Scientist: What is the target, and where does the antibody sit?

Colleague: It is an AraC/XylS-type helix-turn-helix domain-containing protein from Prevotellaceae, and the site is mostly helical. Every structure and binding effect here is computed, not measured.

Scientist: The target sequence is MQRNPQYRPDEVKSYRVRELFNRFMMLMERDFKLSRDVNYYASLMNISPKYLTNIVRQVTGHTPKVIIDQYVILQVKMQLRRTSQSIKELAWEYHFADASFFCRYFKKHTGQTPQEVRQ

The starting Fv is VH: EVQLVESGGGLVQPGGSLRLSCAASGFTLSNYLMHWVRQAPGKGLEWVAYILARFGITSYADSVKGRFTISADTSKNTAYLQMNSLRAEDTAVYYCARGNLNFPFSPGDKSPVDNGYWGQGTLVTVSS VL: DIQMTQSPSSLSASVGDRVTITCRASQSIGSELAWYQQKPGKAPKLLIYSASSLASGVPSRFSGSRSGTDFTLTISSLQPEDFATYYCQQYIIFPTTFGQGTKVEIK

This is the structural model for those sequences.
């Protein structure tokens, strides 16, 4: 559907929100292993973190941080089940400071250790 | 053609559990917001939860948080609603519906319509 | 959360009548409003999206309009198949919310 010049200003805002949301999701899908920082994504989009938060809450009901964490956890769970990568290798791949930090992060978001999910 | 078929409804006692399924065809389920919406007998519509399975994103209405879990099996193109600690007020017809957000983004995919495709519904009765 | 208030809760009308149903949002939703028709034992069917856009296959006797936070569904000449319950829905933010419904009955 192309933009109609007869669109009202509020319809243009709605389309823009969806377009910016999709841009955030595409950037996150690309860079989720590199950065979990909302400021990183907002900077790439040339918008404020507050504005990005408003967009993501409007579309999903969640903050960008929640979205990023949910996606990281989904991907880590898939790798835990589908590969034999060590916990250290996963922590390195996802740019965590060390395996301890990675395990604490994973347990915070899932209630389980990476080893427990792999079993 | 887009189709959604719910199943798994039935009679259950308070405190019990039930798992609903929403089998999708004619589209890739994981690229859309997939919703559960319920309707108590003689009442209006209430949004329950959504999943965007490609990204593992879920959201729940306050009335069901902590008791219900939405999930998907992308290999079966099917969404699920696990309902635990059921209460009498959870009695309803449960519909699955496809939302208006899809990925990957295309300028031609600007459908603003939320819940435009619905299944037939499955009845859940929570009664002693 | 955004509350959607429909009026009237029910109405009686004859075939050929012009029917008007209103829906008020508790805060600004732009034009992100849909109208649904639901018949007993059936899932809701989308009629109108974006406040005024007709969904595919919906007869032109259905129309929608917006004035601020007030939205109107109009059936220009009621047909026998139009006796049903109608719901509005805002979809600008989560949780997405519905009006309580308007039942259109035969007079």
């Amino acid at each position: 559907m192309q933009r109609n010049p007869q669109y009202r200003p509020d319809e243009v805002k709605s389309y823009r929100v969806r377009e910016l949301f999709n841009r955030f999701m595409m950037l996150m899908e690309r860079d989720f292993k590199l950065s979990r920082d909302v400021n990183y994504y907002a900077s790439l989009m040339n918008i404020s973190p507050k504005y990005l938060t408003n967009i993501v809450r409007q579309v999903t009901g969640h903050t960008p941080k929640v979205i990023i964490d949910q996606y990281v956890i989904l991907q880590v769970k898939m790798q835990l089940r589908r590969t034999s990568q060590s916990i250290k290798e996963l922590a390195w791949e996802y740019h965590f400071a060390d395996a301890s930090f990675f395990c604490r992060y994973f347990k915070k978001h899932t209630g389980q250790t990476p080893q427990e999910v792999r079993q | 053609e887009v189709q959604l078929v719910e199943s798994g409804g039935g009679l259950v006692q308070p405190g019990g559990s039930l798992r609903l399924s929403c089998a999708a065809s004619g589209f890739t389920l994981s690229n859309y917001l997939m919703h559960w919406v319920r309707q108590a007998p003689g009442k209006g519509l209430e949004w329950v939860a959504y999943i965007l399975a490609r990204f593992g994103i879920t959201s729940y209405a306050d009335s069901v948080k902590g008791r219900f879990t939405i999930s998907a099996d992308t290999s079966k193109n099917t969404a699920y609603l696990q309902m635990n600690s059921l209460r009498a007020e959870d009695t309803a017809v449960y519909y699955c519906a496809r939302g208006n957000l899809n990925f990957p983004f295309s300028p031609g995919d600007k459908s603003p319509v939320d819940n435009g495709y619905w299944g037939q519904g499955t009845l859940v009765t929570v009664s002693s | 959360d955004i509350q959607m208030t429909q009026s009237p809760s029910s109405l009686s009308a004859s075939v050929g009548d012009r029917v008007t149903i209103t829906c008020r949002a508790s805060q600004s939703i732009g034009s992100e409003l849909a109208w649904y028709q639901q018949k007993p034992g059936k899932a809701p069917k989308l009629l109108i999206y974006s406040a005024s856009s007709l969904a595919s296959g919906v007869p032109s006797r259905f129309s929608g309009s917006r004035s601020g936070t007030d939205f109107t569904l109009t059936i220009s000449s009621l047909q026998p198949e139009d006796f049903a319950t109608y719901y509005c829905q805002q979809y600008i933010i989560f949780p997405t919310t519905f009006g309580q419904g308007t039942k259109v009955e035969i007079k």

Colleague: Numbering runs sequentially along each chain. Antibody residues are marked heavy or light; the others are the target's.

Scientist: The first round is heavy L52V + heavy K110I, where neither original residue holds a steady contact. Would this variant outcompete the starting baseline?

Colleague: No, it is predicted to lose badly, although the heavy I110 backbone hydrogen-bonds to R18. The contacts don't explain the loss.

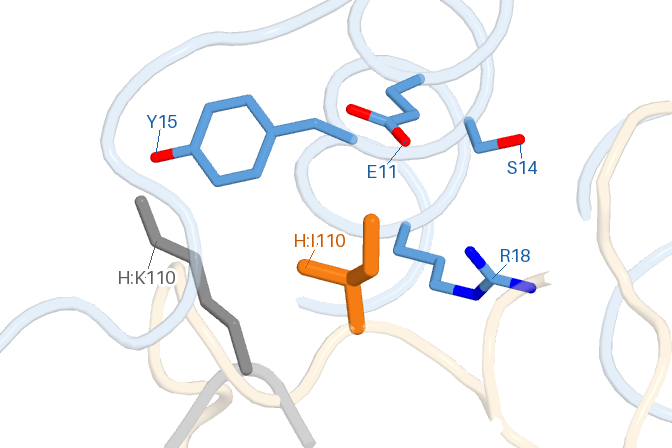
Heavy K110I near target E11, S14, Y15 and R18, with old side chains gray, new ones orange and target residues blue. Only one of the repeated predictions is pictured each time, with dashes for its possible hydrogen bonds; the text goes by what most predictions agree on, which may be fewer bonds.

Scientist: Next is heavy R54L + light S31V + light I93D. Heavy R54 salt-bridges E29, light S31 hydrogen-bonds to D10, and light I93 has no regular partner. Is binding tighter?

Colleague: No, less tight in the model. The leucine only grazes the target, the valine merely packs against D10, and light R66 loses its D10 salt bridge. Giving up polar partners for these acidic residues may be the cost.

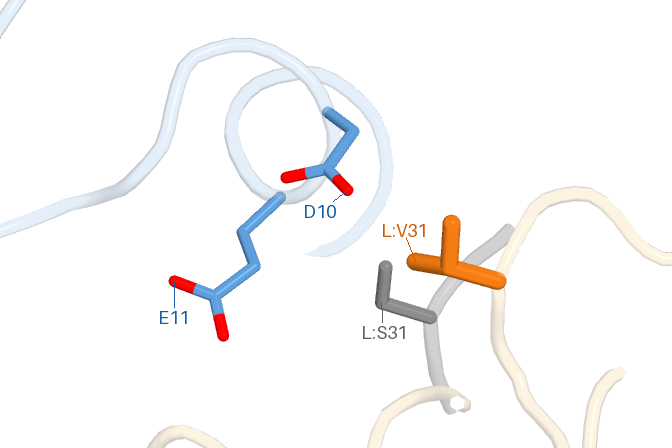
Light S31V beside target D10 and E11.

Scientist: Heavy G56 brushes Q70 and L74, and heavy L101 brushes V59. With heavy G56L + heavy L101N, which way would binding move?

Colleague: Sharply downward, the prediction says. Heavy L56 packs against L74, but heavy N101 finds no partner. The loop may need glycine's flexibility, or asparagine may suit the nonpolar V59 poorly.

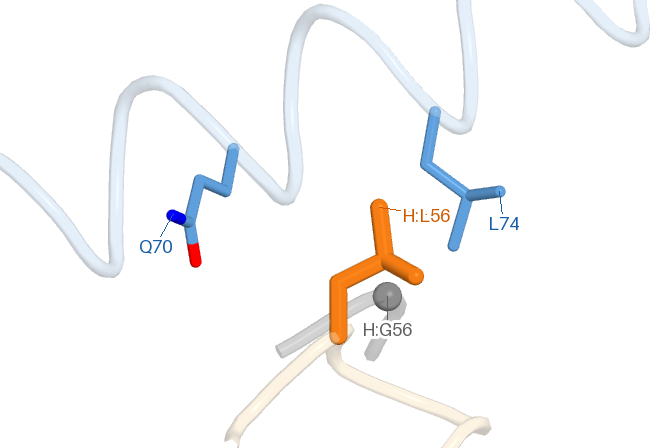
Heavy G56L beside target Q70 and L74.

Scientist: Would heavy F55L + heavy G108L + heavy P112Y beat the baseline? Heavy F55 rests against M25, M28, E29 and Y71, heavy G108 makes no lasting contact, and heavy P112 skims R18.

Colleague: No, it is expected to lose. Heavy Y112 gains a hydrogen bond to R18, but heavy L55 misses M28. Leucine may fill that patch less well than a ring.

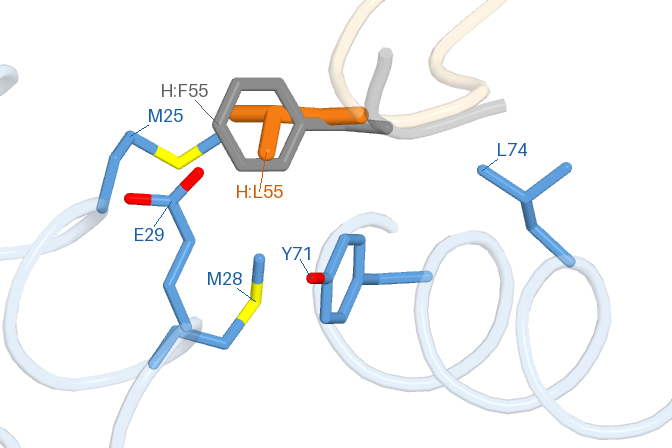
Heavy F55L among target M25, M28, E29, Y71 and L74.

Scientist: Does heavy L52G + heavy P107G bind more tightly? Heavy L52 has no steady contact, and heavy P107 just reaches M1.

Colleague: No, far less tightly by prediction, and the complex cannot be placed reliably. Glycines may loosen the loops. Both variants replacing heavy L52 fare badly, so it may support its loop.

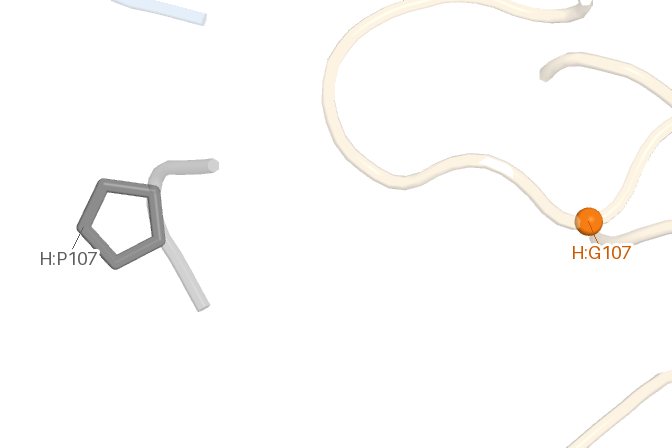
Heavy P107G, with the variant laid onto the earlier design's pose.

Scientist: Consider heavy A53I + heavy F55I + heavy F103N. Heavy A53 grazes L74, heavy F55 covers the M28 patch, and heavy F103 lies against N22 and M25. Where does binding go?

Colleague: Steeply down in the model, and the antibody shifts. Heavy I55 misses M28, and heavy N103 only brushes N22. Losing aromatic cover around the methionines is a plausible cause.

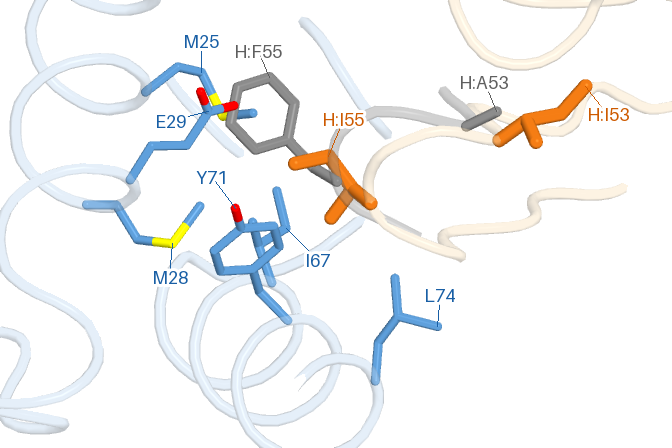
Heavy F55I + heavy A53I near target M25, M28, E29, I67, Y71 and L74.

Scientist: Would heavy R54V + heavy F55L + light G30F win out? The heavy residues supply the E29 salt bridge and methionine packing, while light G30 skims D10.

Colleague: No, it is predicted to fall far behind, with no trustworthy placement. Weakening neighboring anchors together could be responsible, though the new phenylalanine may contribute.

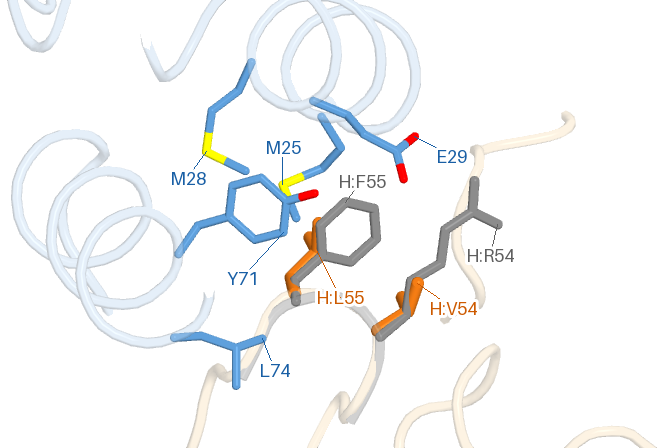
Heavy F55L + heavy R54V laid onto the earlier pose, near target M25, M28, E29, Y71 and L74.

Scientist: Heavy P107, light S50 and light I92 lightly touch M1, E11 and Q58, respectively. Does heavy P107F + light S50D + light I92E tighten binding?

Colleague: No, predicted binding is about as tight. Light E92 still grazes Q58 and the others make no steady contact, so little seems gained or lost.

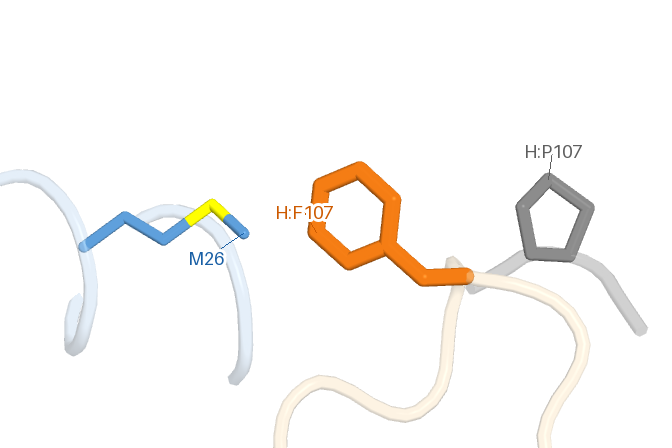
Heavy P107F with target M26.

Scientist: What if the baseline acquires heavy L101Y + light I93T? Heavy L101 brushes V59, and light I93 has no partner.

Colleague: Predicted binding moves upward, and this becomes the baseline. Heavy Y101 packs against F21 and V59 and hydrogen-bonds to N22, while light T93 stays unengaged. A ring with a polar tip probably suits this mixed surface, though the substitutions aren't separated.

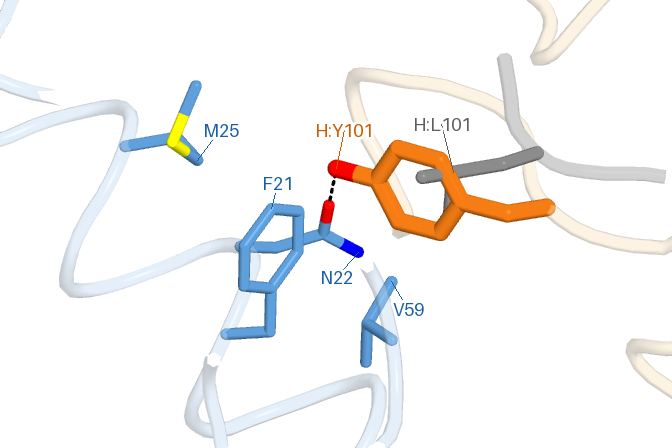
Heavy L101Y among target F21, N22, M25 and V59.

Scientist: Would heavy S59D + light Y91P outcompete that? Heavy S59 skims H62, and light Y91 skims R18.

Colleague: No, it is expected to lose. Heavy D59 packs against H62, but light P91 is out of contact, and light-chain contacts with D10 and E11 drop away. Proline may distort its loop.

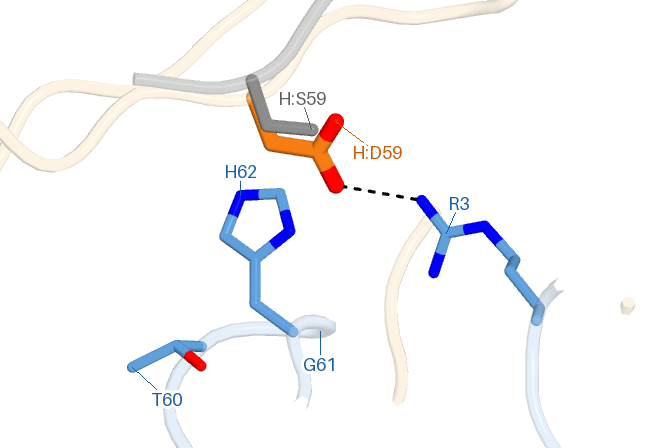
Heavy S59D near target R3, T60, G61 and H62.

Scientist: Is heavy Y101E + heavy F105I + heavy P107S tighter? Heavy Y101 engages F21, N22 and V59; heavy F105 now lies against Y15, R18, E19 and N22; heavy P107 grazes Y15 and E19.

Colleague: No, it is modelled as weaker. Heavy E101 salt-bridges R18, but the other new residues lose contact. The charge pair apparently cannot replace the aromatic packing.

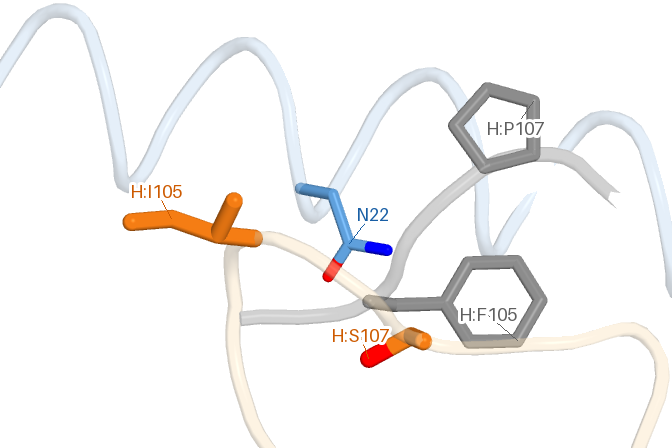
Heavy F105I + heavy P107S with target N22.

Scientist: Heavy Y50 packs against T60 and hydrogen-bonds to its backbone, heavy I57 meets I67, and heavy D109 has no partner. How would heavy Y50D + heavy I57V + heavy D109F move binding?

Colleague: Probably nowhere; the prediction stays flat. Heavy D50 lets go, but heavy V57 packs against T60 and I67, and heavy S59 hydrogen-bonds to T60 and H62, perhaps compensating.

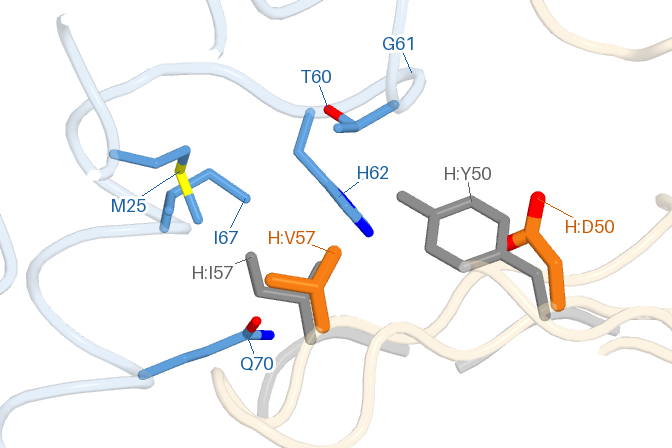
Heavy I57V + heavy Y50D near target M25, T60, G61, H62, I67 and Q70.

Scientist: Would heavy Y50Q + heavy I57Y + heavy Y101I come out ahead? The originals hold T60, I67 and the F21 patch, respectively.

Colleague: Plausibly not; they look evenly matched in the model. Heavy Y57 takes over the T60 backbone bond, and heavy I101 packs against R18, F21 and V59. Nonpolar bulk may be enough there.

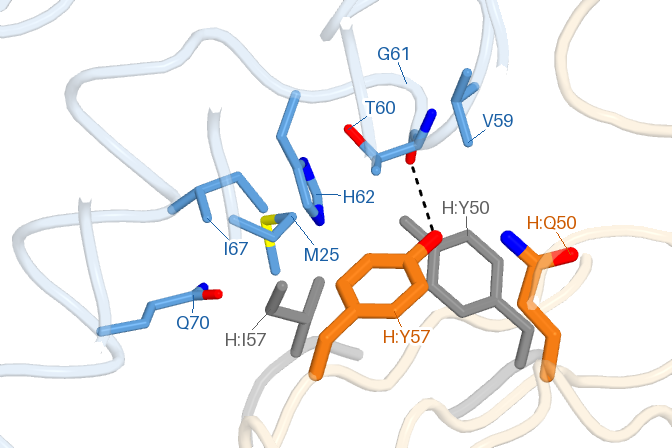
Heavy I57Y + heavy Y50Q near target M25, V59, T60, G61, H62, I67 and Q70.

Scientist: Does heavy K110R + light I92F + light P95R bind more tightly? Heavy K110 brushes Y7 and Y15, light I92 brushes Q58, and light P95 has no steady contact.

Colleague: Yes, by prediction, making it the new baseline. The pose shifts, and light F92 packs against S14, V17, R18 and Q58, with its backbone hydrogen-bonding to R18. Neither arginine engages much, so the ring is the likeliest contributor.

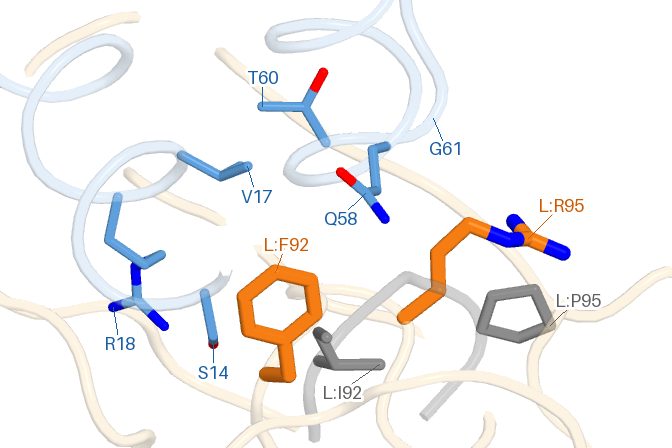
Light I92F + light P95R near target S14, V17, R18, Q58, T60 and G61.

Scientist: Heavy Y50 still bonds to the T60 backbone, and light I29 grazes S14. Which direction would heavy Y50S + light I29T take binding?

Colleague: Neither, according to the model. Heavy S50 loses the bond, and light T29 still grazes S14. That tyrosine again looks dispensable.

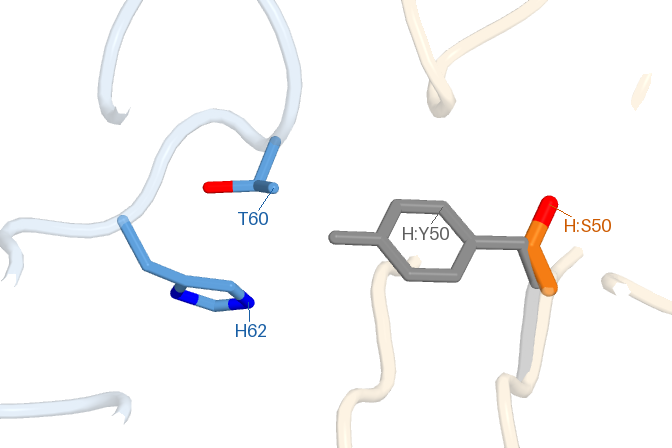
Heavy Y50S near target T60 and H62.

Scientist: Would light Y91S + light R95G outcompete the baseline? Light Y91 skims R18, and light R95 skims V59, T60 and G61.

Colleague: Plausibly not; the prediction is about even. The light S91 backbone hydrogen-bonds to R18, and light G95 loses contact. Neither original side chain seems essential.

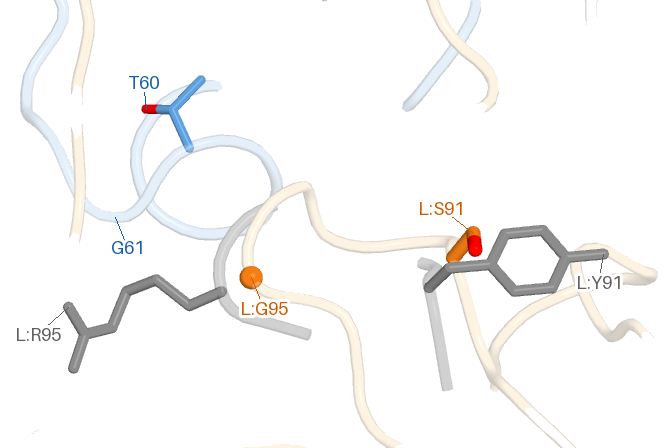
Light R95G + light Y91S near target T60 and G61.

Scientist: Is heavy R54Y + light E32Y tighter? Heavy R54 salt-bridges E29, and light E32 currently has no stable partner.

Colleague: Yes, it is predicted to be tighter and is kept. Heavy Y54 hydrogen-bonds to E29 and packs against it and Y71, while light Y32 lies against S14, Y15 and R18. Either ring may help, and unlike the earlier leucine, tyrosine still offers E29 a polar partner.

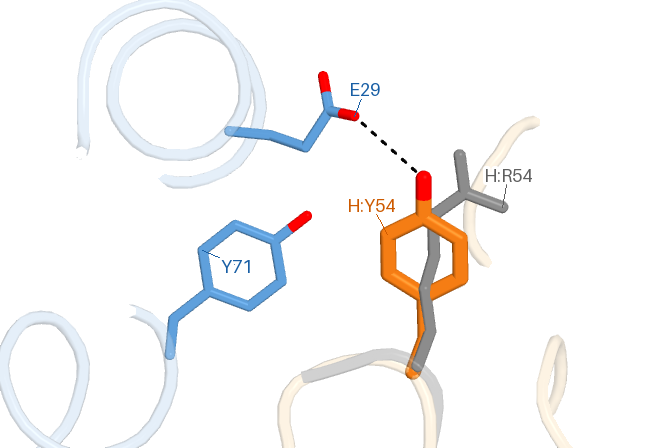
Heavy R54Y beside target E29 and Y71.

Scientist: Which design is best overall?

Colleague: That one, with far better predicted binding than the start. It carries heavy R54Y + heavy L101Y + heavy K110R + light E32Y + light I92F + light I93T + light P95R.

Its sequence is VH: EVQLVESGGGLVQPGGSLRLSCAASGFTLSNYLMHWVRQAPGKGLEWVAYILAYFGITSYADSVKGRFTISADTSKNTAYLQMNSLRAEDTAVYYCARGNYNFPFSPGDRSPVDNGYWGQGTLVTVSS VL: DIQMTQSPSSLSASVGDRVTITCRASQSIGSYLAWYQQKPGKAPKLLIYSASSLASGVPSRFSGSRSGTDFTLTISSLQPEDFATYYCQQYFTFRTTFGQGTKVEIK

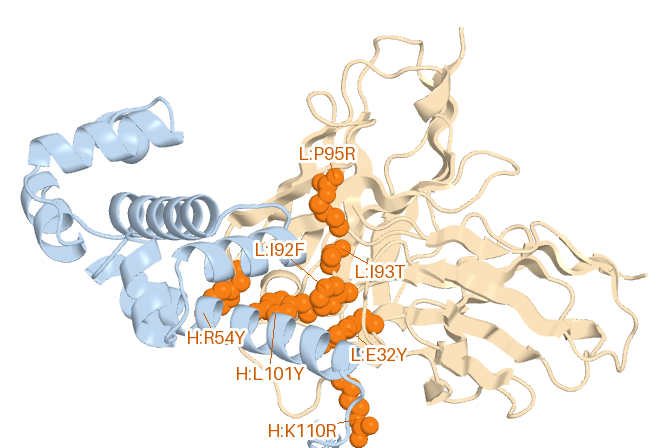
The final complex, with the target pale blue, the binder pale orange and side chains differing from the start as orange spheres.

Scientist: So what does this target want from a binder?

Colleague: The predictions favor aromatic coverage with well-placed polar groups. Phenylalanines at heavy 55 and 103 cover the methionine patch, tyrosine at heavy 54 meets E29 and Y71, and tyrosine or perhaps isoleucine at heavy 101 covers F21. Light Y32 and F92 surround S14 and R18, light F94 meets F21, V59 and T60, and light S31 and R66 give the acidic D10–E11 stretch polar partners.

Heavy 50 and light 95 look tolerant. The predictions disfavor replacing heavy L52, shrinking heavy F55, small polar or acidic residues at heavy 101, and proline at light 91, though each warning comes from combined substitutions.